A nanobody against a phosphotyrosine protein phosphatase I domain

The starting design was a 116-residue nanobody modelled against a phosphotyrosine protein phosphatase I domain-containing protein from Alphaproteobacteria. It sat across a target loop and the helix that follows, reaching a second helix at one edge.

Target sequence: MRILFVCGRARARSPTAEQIFARLPGIETASAGVSPDADEPVDADHLTWAEIVVVMERAHRRKLMRRFGAALRGTRLVCLDIPDVHDFMAPALVALLDARAGRFLPR

Starting nanobody: QLQLVESGGGLVQAGGSLRLSCTASGSSAAMGWFRQGPGKEREFVAVIVIDSGNTYYVDSVKGRFTISRDNAKNTLYLQMNSLKSEDTAVYYCAAQKDIDDPEDYWGKGTRVTVSS

Backbone model:
Amino acid sequence: MRILFVCGRARARSPTAEQIFARLPGIETASAGVSPDADEPVDADHLTWAEIVVVMERAHRRKLMRRFGAALRGTRLVCLDIPDVHDFMAPALVALLDARAGRFLPR
Amino acid sequence: QLQLVESGGGLVQAGGSLRLSCTASGSSAAMGWFRQGPGKEREFVAVIVIDSGNTYYVDSVKGRFTISRDNAKNTLYLQMNSLKSEDTAVYYCAAQKDIDDPEDYWGKGTRVTVSS
């Protein structure tokens, strides 16, 4: 299963999620950002690769749908509601991602 | 407020072992270890989520370091084996108090020096 994690700048939230879930059997992860200045800006190749797109905020979902709506038809989109207040791998961020993993991981 | 006190740092030869401890003043939802080497930014080492018991490591320490916790004592451990000179750093304990609290709390650090 290919999972793309998306946040604003791809510096903390989505790279943390990419790292902590990359080790799960049958899971491949990537991370990207919706902001023009993101370290890894999201593009159509990311969205074609992904079977599930996981965003951190509802605003990220809206930006993806605005720019790539047709490419996202039939793609599962999940929002974790994790705000932009955490550093990379911060314990608070890891705890939230761990607690909310059931929203996107296979049963 | 959550207070964290690290101990167990010191000088050790390459290939040796050390065990770091961090005692928290209260309960935590997640705890972890970070390190800062000379002239470098602080980097993630390991984290444990208390409720699930899930652990996560930076690739460079996987298989050599083990994070664990004594729930009764609110104490976090980092067992460091097969130490390398690259592991030389100040090691910081970090913790989240409650899952609804976005703030992480930090100890003052304990120095680990690995000599060749």

Numbering runs sequentially along each chain, not by an antibody scheme. The binder's Ala30, Phe34, Val47, Ala94, Gln96 and Asp104 surrounded target Pro91, while its Phe34 and Phe44 lay against target Met89. Binder Ser52, Asn54 and Tyr56 hydrogen-bonded to target Asp98. All structures and outcomes described here were computed, not measured by experiment.

In round 1, introducing p.Ile99Trp into the binder greatly decreased its predicted affinity. Binder Ile99 had rested against target Leu96, whereas the variant could not be placed reliably. The indole was probably too bulky for a site that suited a branched aliphatic chain.

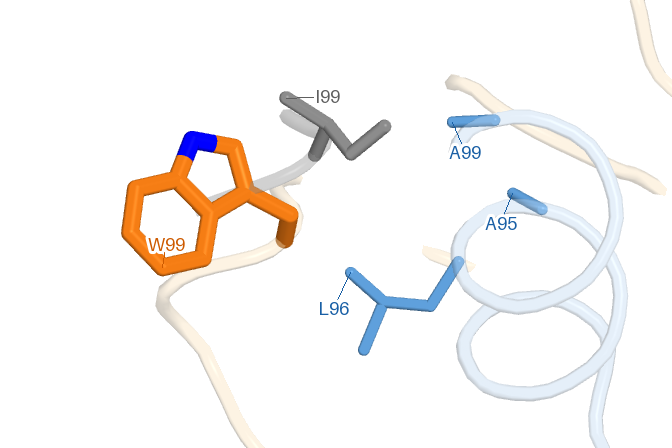
The p.Ile99Trp edit beside target Ala95, Leu96 and Ala99, with the old side chain gray, the new one orange and target residues blue. Here and below, any dashes link polar atoms that lie close in one sampled model; some don't hold up in repeat predictions, and the text doesn't count them.

Following p.Ala94Ile in round 2, the complex showed essentially unchanged predicted binding, and the edit was dropped. Isoleucine touched target Pro91 as alanine had, but binder Phe34 lost its contact with that proline. The added bulk may simply have redistributed the packing.

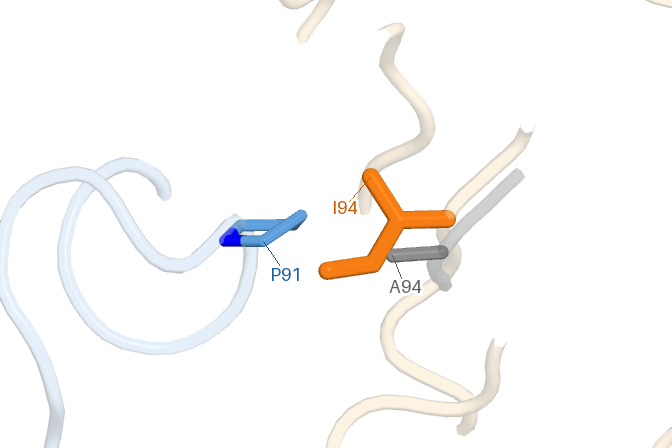
The p.Ala94Ile edit beside target Pro91.

Carrying p.Val49Phe in round 3, the binder was predicted to bind less readily. Its Val49 had lain against target Asp98, and no dependable arrangement emerged with phenylalanine. A large nonpolar ring may have crowded the carboxylate and its hydrogen-bond partners.

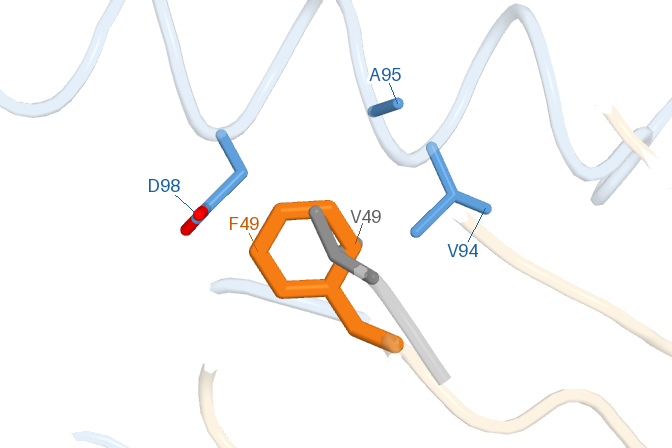
The p.Val49Phe edit with target Val94, Ala95 and Asp98.

In round 4, introducing p.Asp104Glu decreased the computed affinity. Binder Asp104 had touched target Pro91 and hydrogen-bonded to the backbone of Ala92, while the variant's placement was uncertain. Carboxylates pair well with exposed backbone amides at the start of a helix, and an extra methylene plausibly spoiled that geometry.

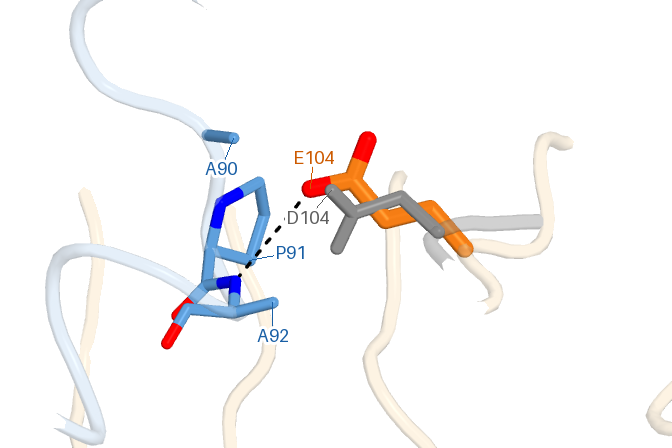
The p.Asp104Glu edit with target Ala90, Pro91 and Ala92.

Following p.Ala30Phe in round 5, predicted binding was severely impaired. The methyl group of binder Ala30 had met target Pro91, but phenylalanine gave no convincing complex. With other binder residues already around the proline, there was probably no room for a ring.

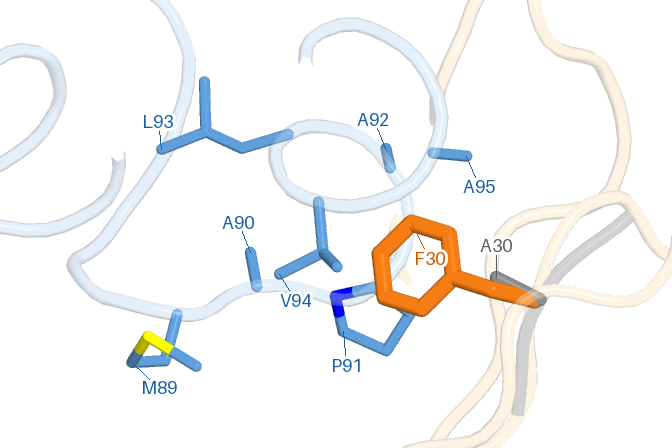
The p.Ala30Phe variant laid onto the earlier design's pose, with target residues Met89 through Ala95.

With p.Val47Met in round 6, the binder was expected to bind much as before, and the edit was not kept. Methionine preserved valine's contacts with target Pro91 and Val94, although binder Ala30 and Ala94 lost touch with the proline. A flexible hydrophobic chain seemed acceptable here without offering a net gain.

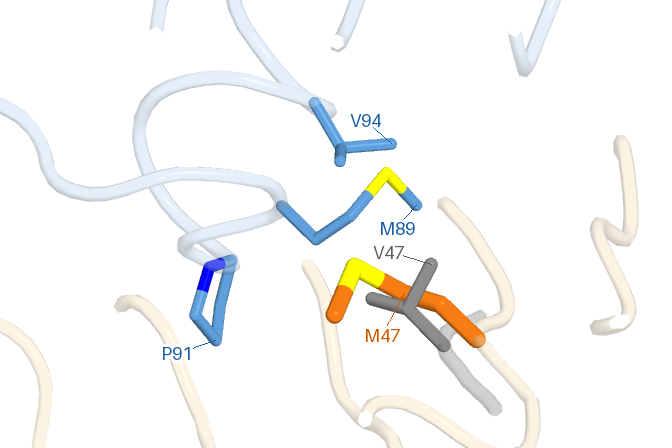
The p.Val47Met edit with target Met89, Pro91 and Val94.

In round 7, introducing p.Ala95Met into the binder left its predicted affinity about the same, so alanine stayed. Both side chains only grazed target Pro91, suggesting that this position contributed little to recognition.

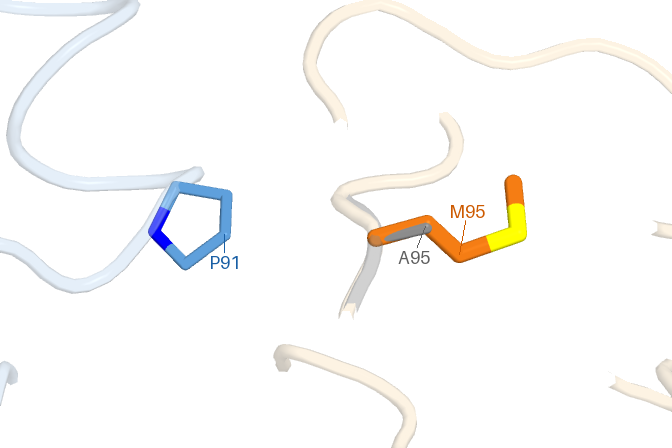
The binder's p.Ala95Met edit with target Pro91.

Following p.Ala30Tyr in round 8, computed binding was much poorer. Alanine's contact with target Pro91 gave way to a complex that could not be modelled with confidence. Tyrosine fared like phenylalanine, pointing to their shared bulk as the likely difficulty.

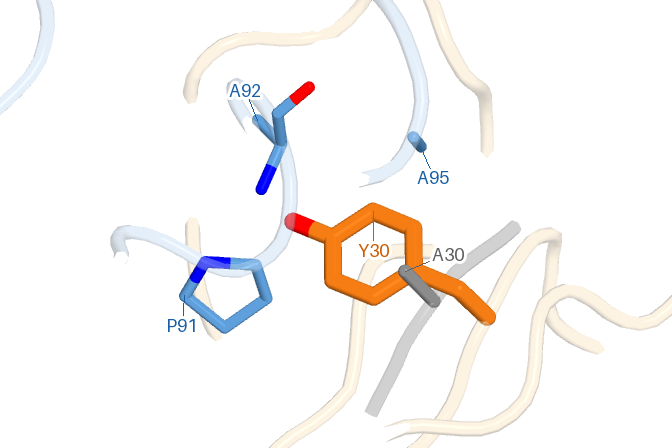
The p.Ala30Tyr edit with target Pro91, Ala92 and Ala95.

Bearing p.Val47Glu in round 9, the binder was predicted to bind far less readily. Valine had covered target Pro91 and Val94, and the glutamate variant found no reliable orientation. Since the similarly long methionine had been tolerated, the likely cost was burying a charge against nonpolar side chains.

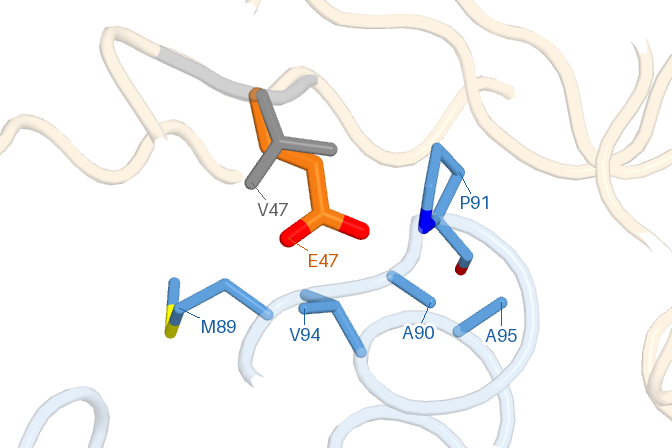
The p.Val47Glu variant laid onto the earlier design's pose, with target Met89, Ala90, Pro91, Val94 and Ala95.

In round 10, introducing p.Gln96Trp decreased the predicted affinity, leaving the starting design as the running best. Binder Gln96 had lain against target Pro91 and Ala92. With tryptophan the binding arrangement was uncertain, perhaps because a rigid indole fitted poorly against the first turn of the helix.

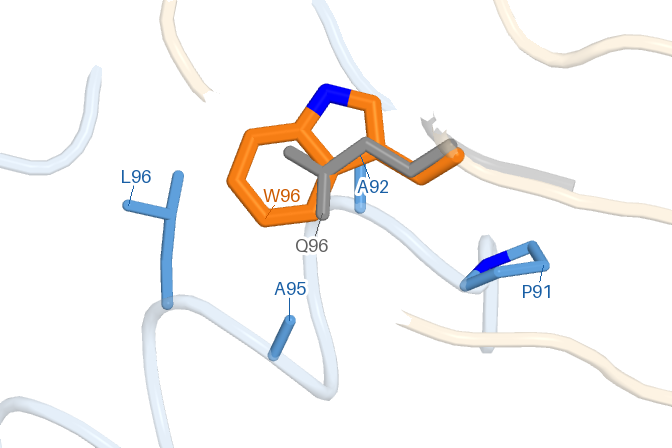
The p.Gln96Trp edit with target Pro91, Ala92, Ala95 and Leu96.

Following p.Tyr56Asn in round 11, the complex showed improved predicted binding, and this variant became the running best. Tyrosine had touched target Ile20 and Val94 and hydrogen-bonded to Asp98. Asparagine instead hydrogen-bonded to both the backbone and side chain of target Gln19, nestling against that residue, Ile20 and Met89. Elsewhere, binder Ile99 gained contacts with target Ala95 and Ala99, while binder Ser52 lost its bond to target Asp98. The short amide, able to donate and accept hydrogen bonds, probably helped the binder settle across both helices.

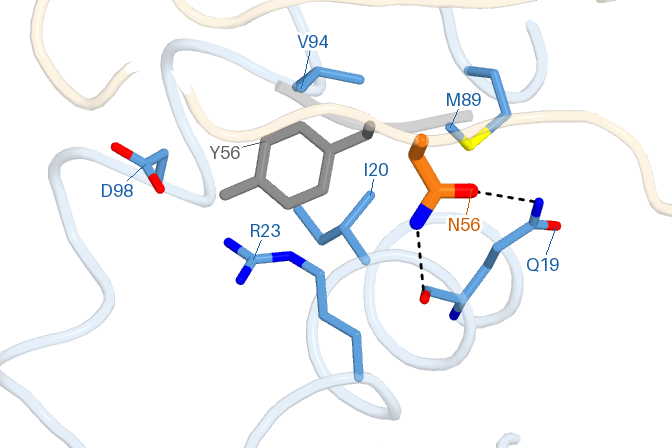
The p.Tyr56Asn edit with target Gln19, Ile20, Arg23, Met89, Val94 and Asp98.

With p.Pro102His added in round 12, the binder was predicted to bind more readily, and the edit joined p.Tyr56Asn in the running best. Proline had only brushed target His86 and Ala92, whereas histidine lay against target Pro83, His86 and Leu96. Binder Gln96 took over from Ile99 in touching target Ala95, and binder Asn54 lost its bond to target Asp98. The imidazole seemed to fill space beside the target loop that proline could not reach.

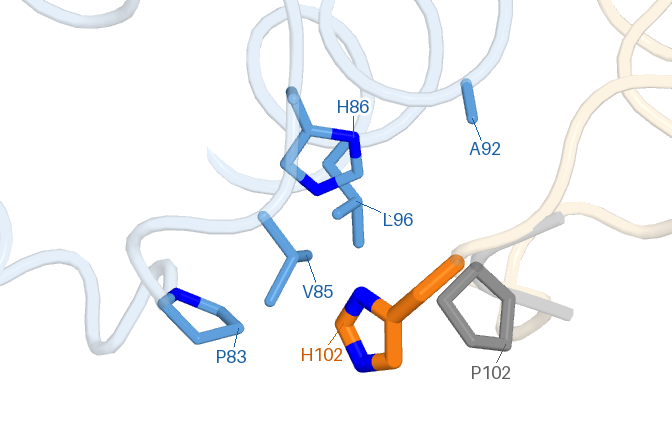
The p.Pro102His edit with target Pro83, Val85, His86, Ala92 and Leu96.

In round 13, introducing p.Val47Leu left the computed affinity roughly unchanged, and valine was retained. In the running best it touched target Val94, while leucine also reached Met89 and Pro91. Binder Asn56, however, lost its hydrogen bond to the side chain of target Gln19, which may have offset the extra packing.

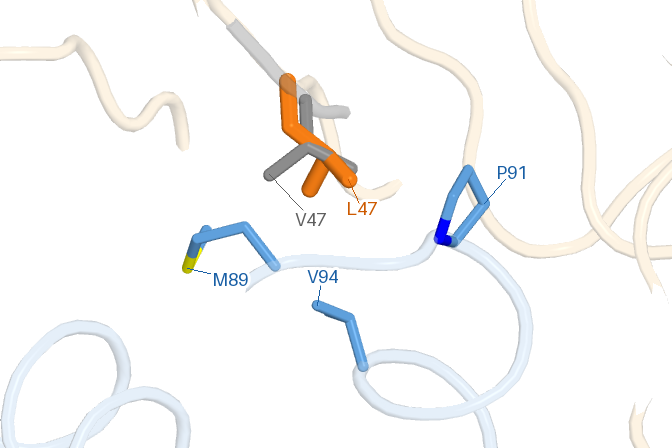
The p.Val47Leu edit with target Met89, Pro91 and Val94.

Following p.Ala30Phe in round 14, now on the doubly edited running best, predicted binding again fell sharply. Alanine had still touched target Pro91, and the variant again had no trustworthy placement. The intervening edits had apparently opened no room there.

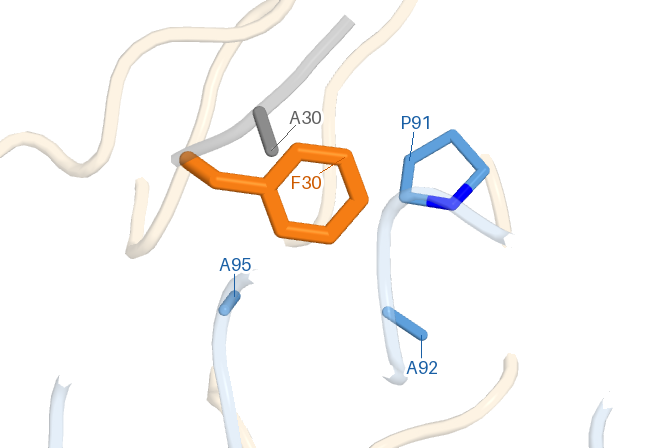
The p.Ala30Phe edit with target Pro91, Ala92 and Ala95.

Given p.Asp104Glu in round 15, the binder was expected to bind less readily, and aspartate stayed. Aspartate had touched target Pro91 and Ala92; glutamate touched Ala90 and Ala92 and lacked the hydrogen bond to the Ala92 backbone. Binder Gln96 also lost contact with target Ala95. Binder Ser52 and Asn54 regained their bonds to target Asp98, and binder Val47 its contact with target Pro91, yet these did not compensate, suggesting that the backbone bond mattered more.

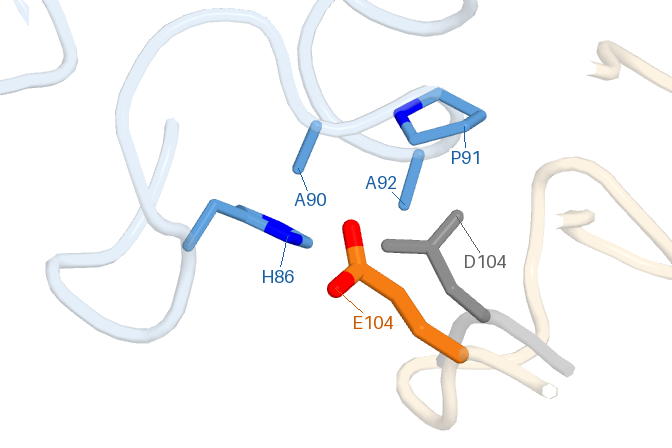
The p.Asp104Glu edit with target His86, Ala90, Pro91 and Ala92.

In round 16, introducing p.Gln96Asn increased the predicted affinity, giving a new running best. Glutamine had touched target Pro91, Ala92 and Ala95, whereas asparagine touched only Ala92, and binder Phe44 lost a contact with target Phe88. In exchange, binder Ser52 and Asn54 bonded to target Asp98 again, and binder Ile99 returned to target Ala95. Together with the tryptophan result, this suggested that a compact residue here let the surrounding interface sit better.

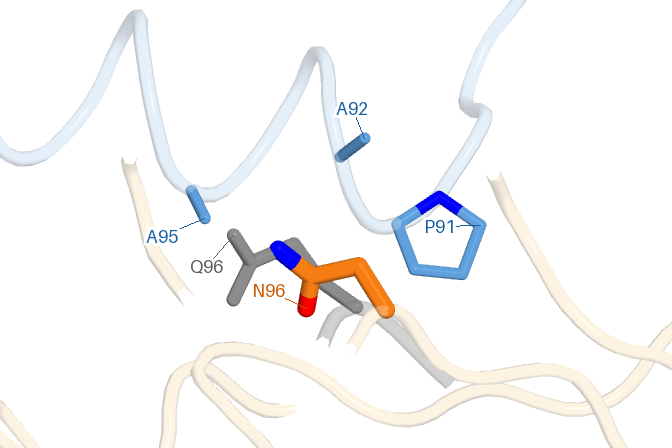
The p.Gln96Asn edit with target Pro91, Ala92 and Ala95.

The best design overall was p.Tyr56Asn + p.Pro102His + p.Gln96Asn. It ranked far above the start in predicted binding, and its interface was modelled with confidence.

Final nanobody: QLQLVESGGGLVQAGGSLRLSCTASGSSAAMGWFRQGPGKEREFVAVIVIDSGNTNYVDSVKGRFTISRDNAKNTLYLQMNSLKSEDTAVYYCAANKDIDDHEDYWGKGTRVTVSS

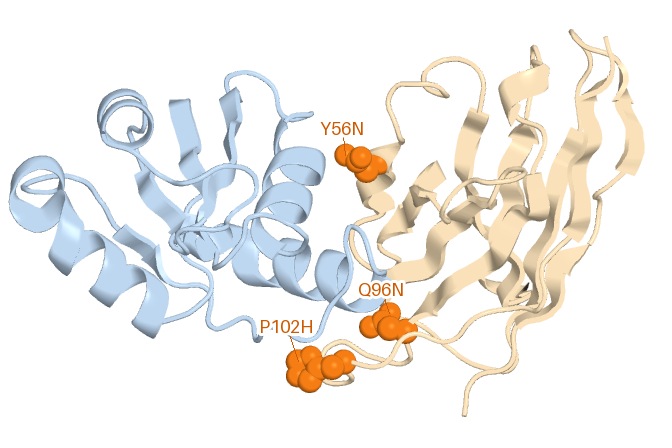
The whole final complex, with the target pale blue, the binder pale orange and side chains that differ from the start as orange spheres.

The predictions favored a close, largely nonpolar fit around target Met89, Pro91 and Val94, made by a small binder residue at 30, a hydrophobic one at 47 (valine, methionine or leucine), and Phe34 and Phe44, which were never varied. They favored Ile99 along the target helix and histidine at 102 against the loop around target His86. Short polar side chains completed the interface: Asn56 for target Gln19, Asp104 for the backbone of target Ala92, Asn96 against that same alanine, and Ser52 and Asn54 for target Asp98. They disfavored the aromatic replacements tried at binder positions 30, 49, 96 and 99, a negative charge at 47 and a longer acid at 104, and showed no benefit from larger side chains at 94 or 95.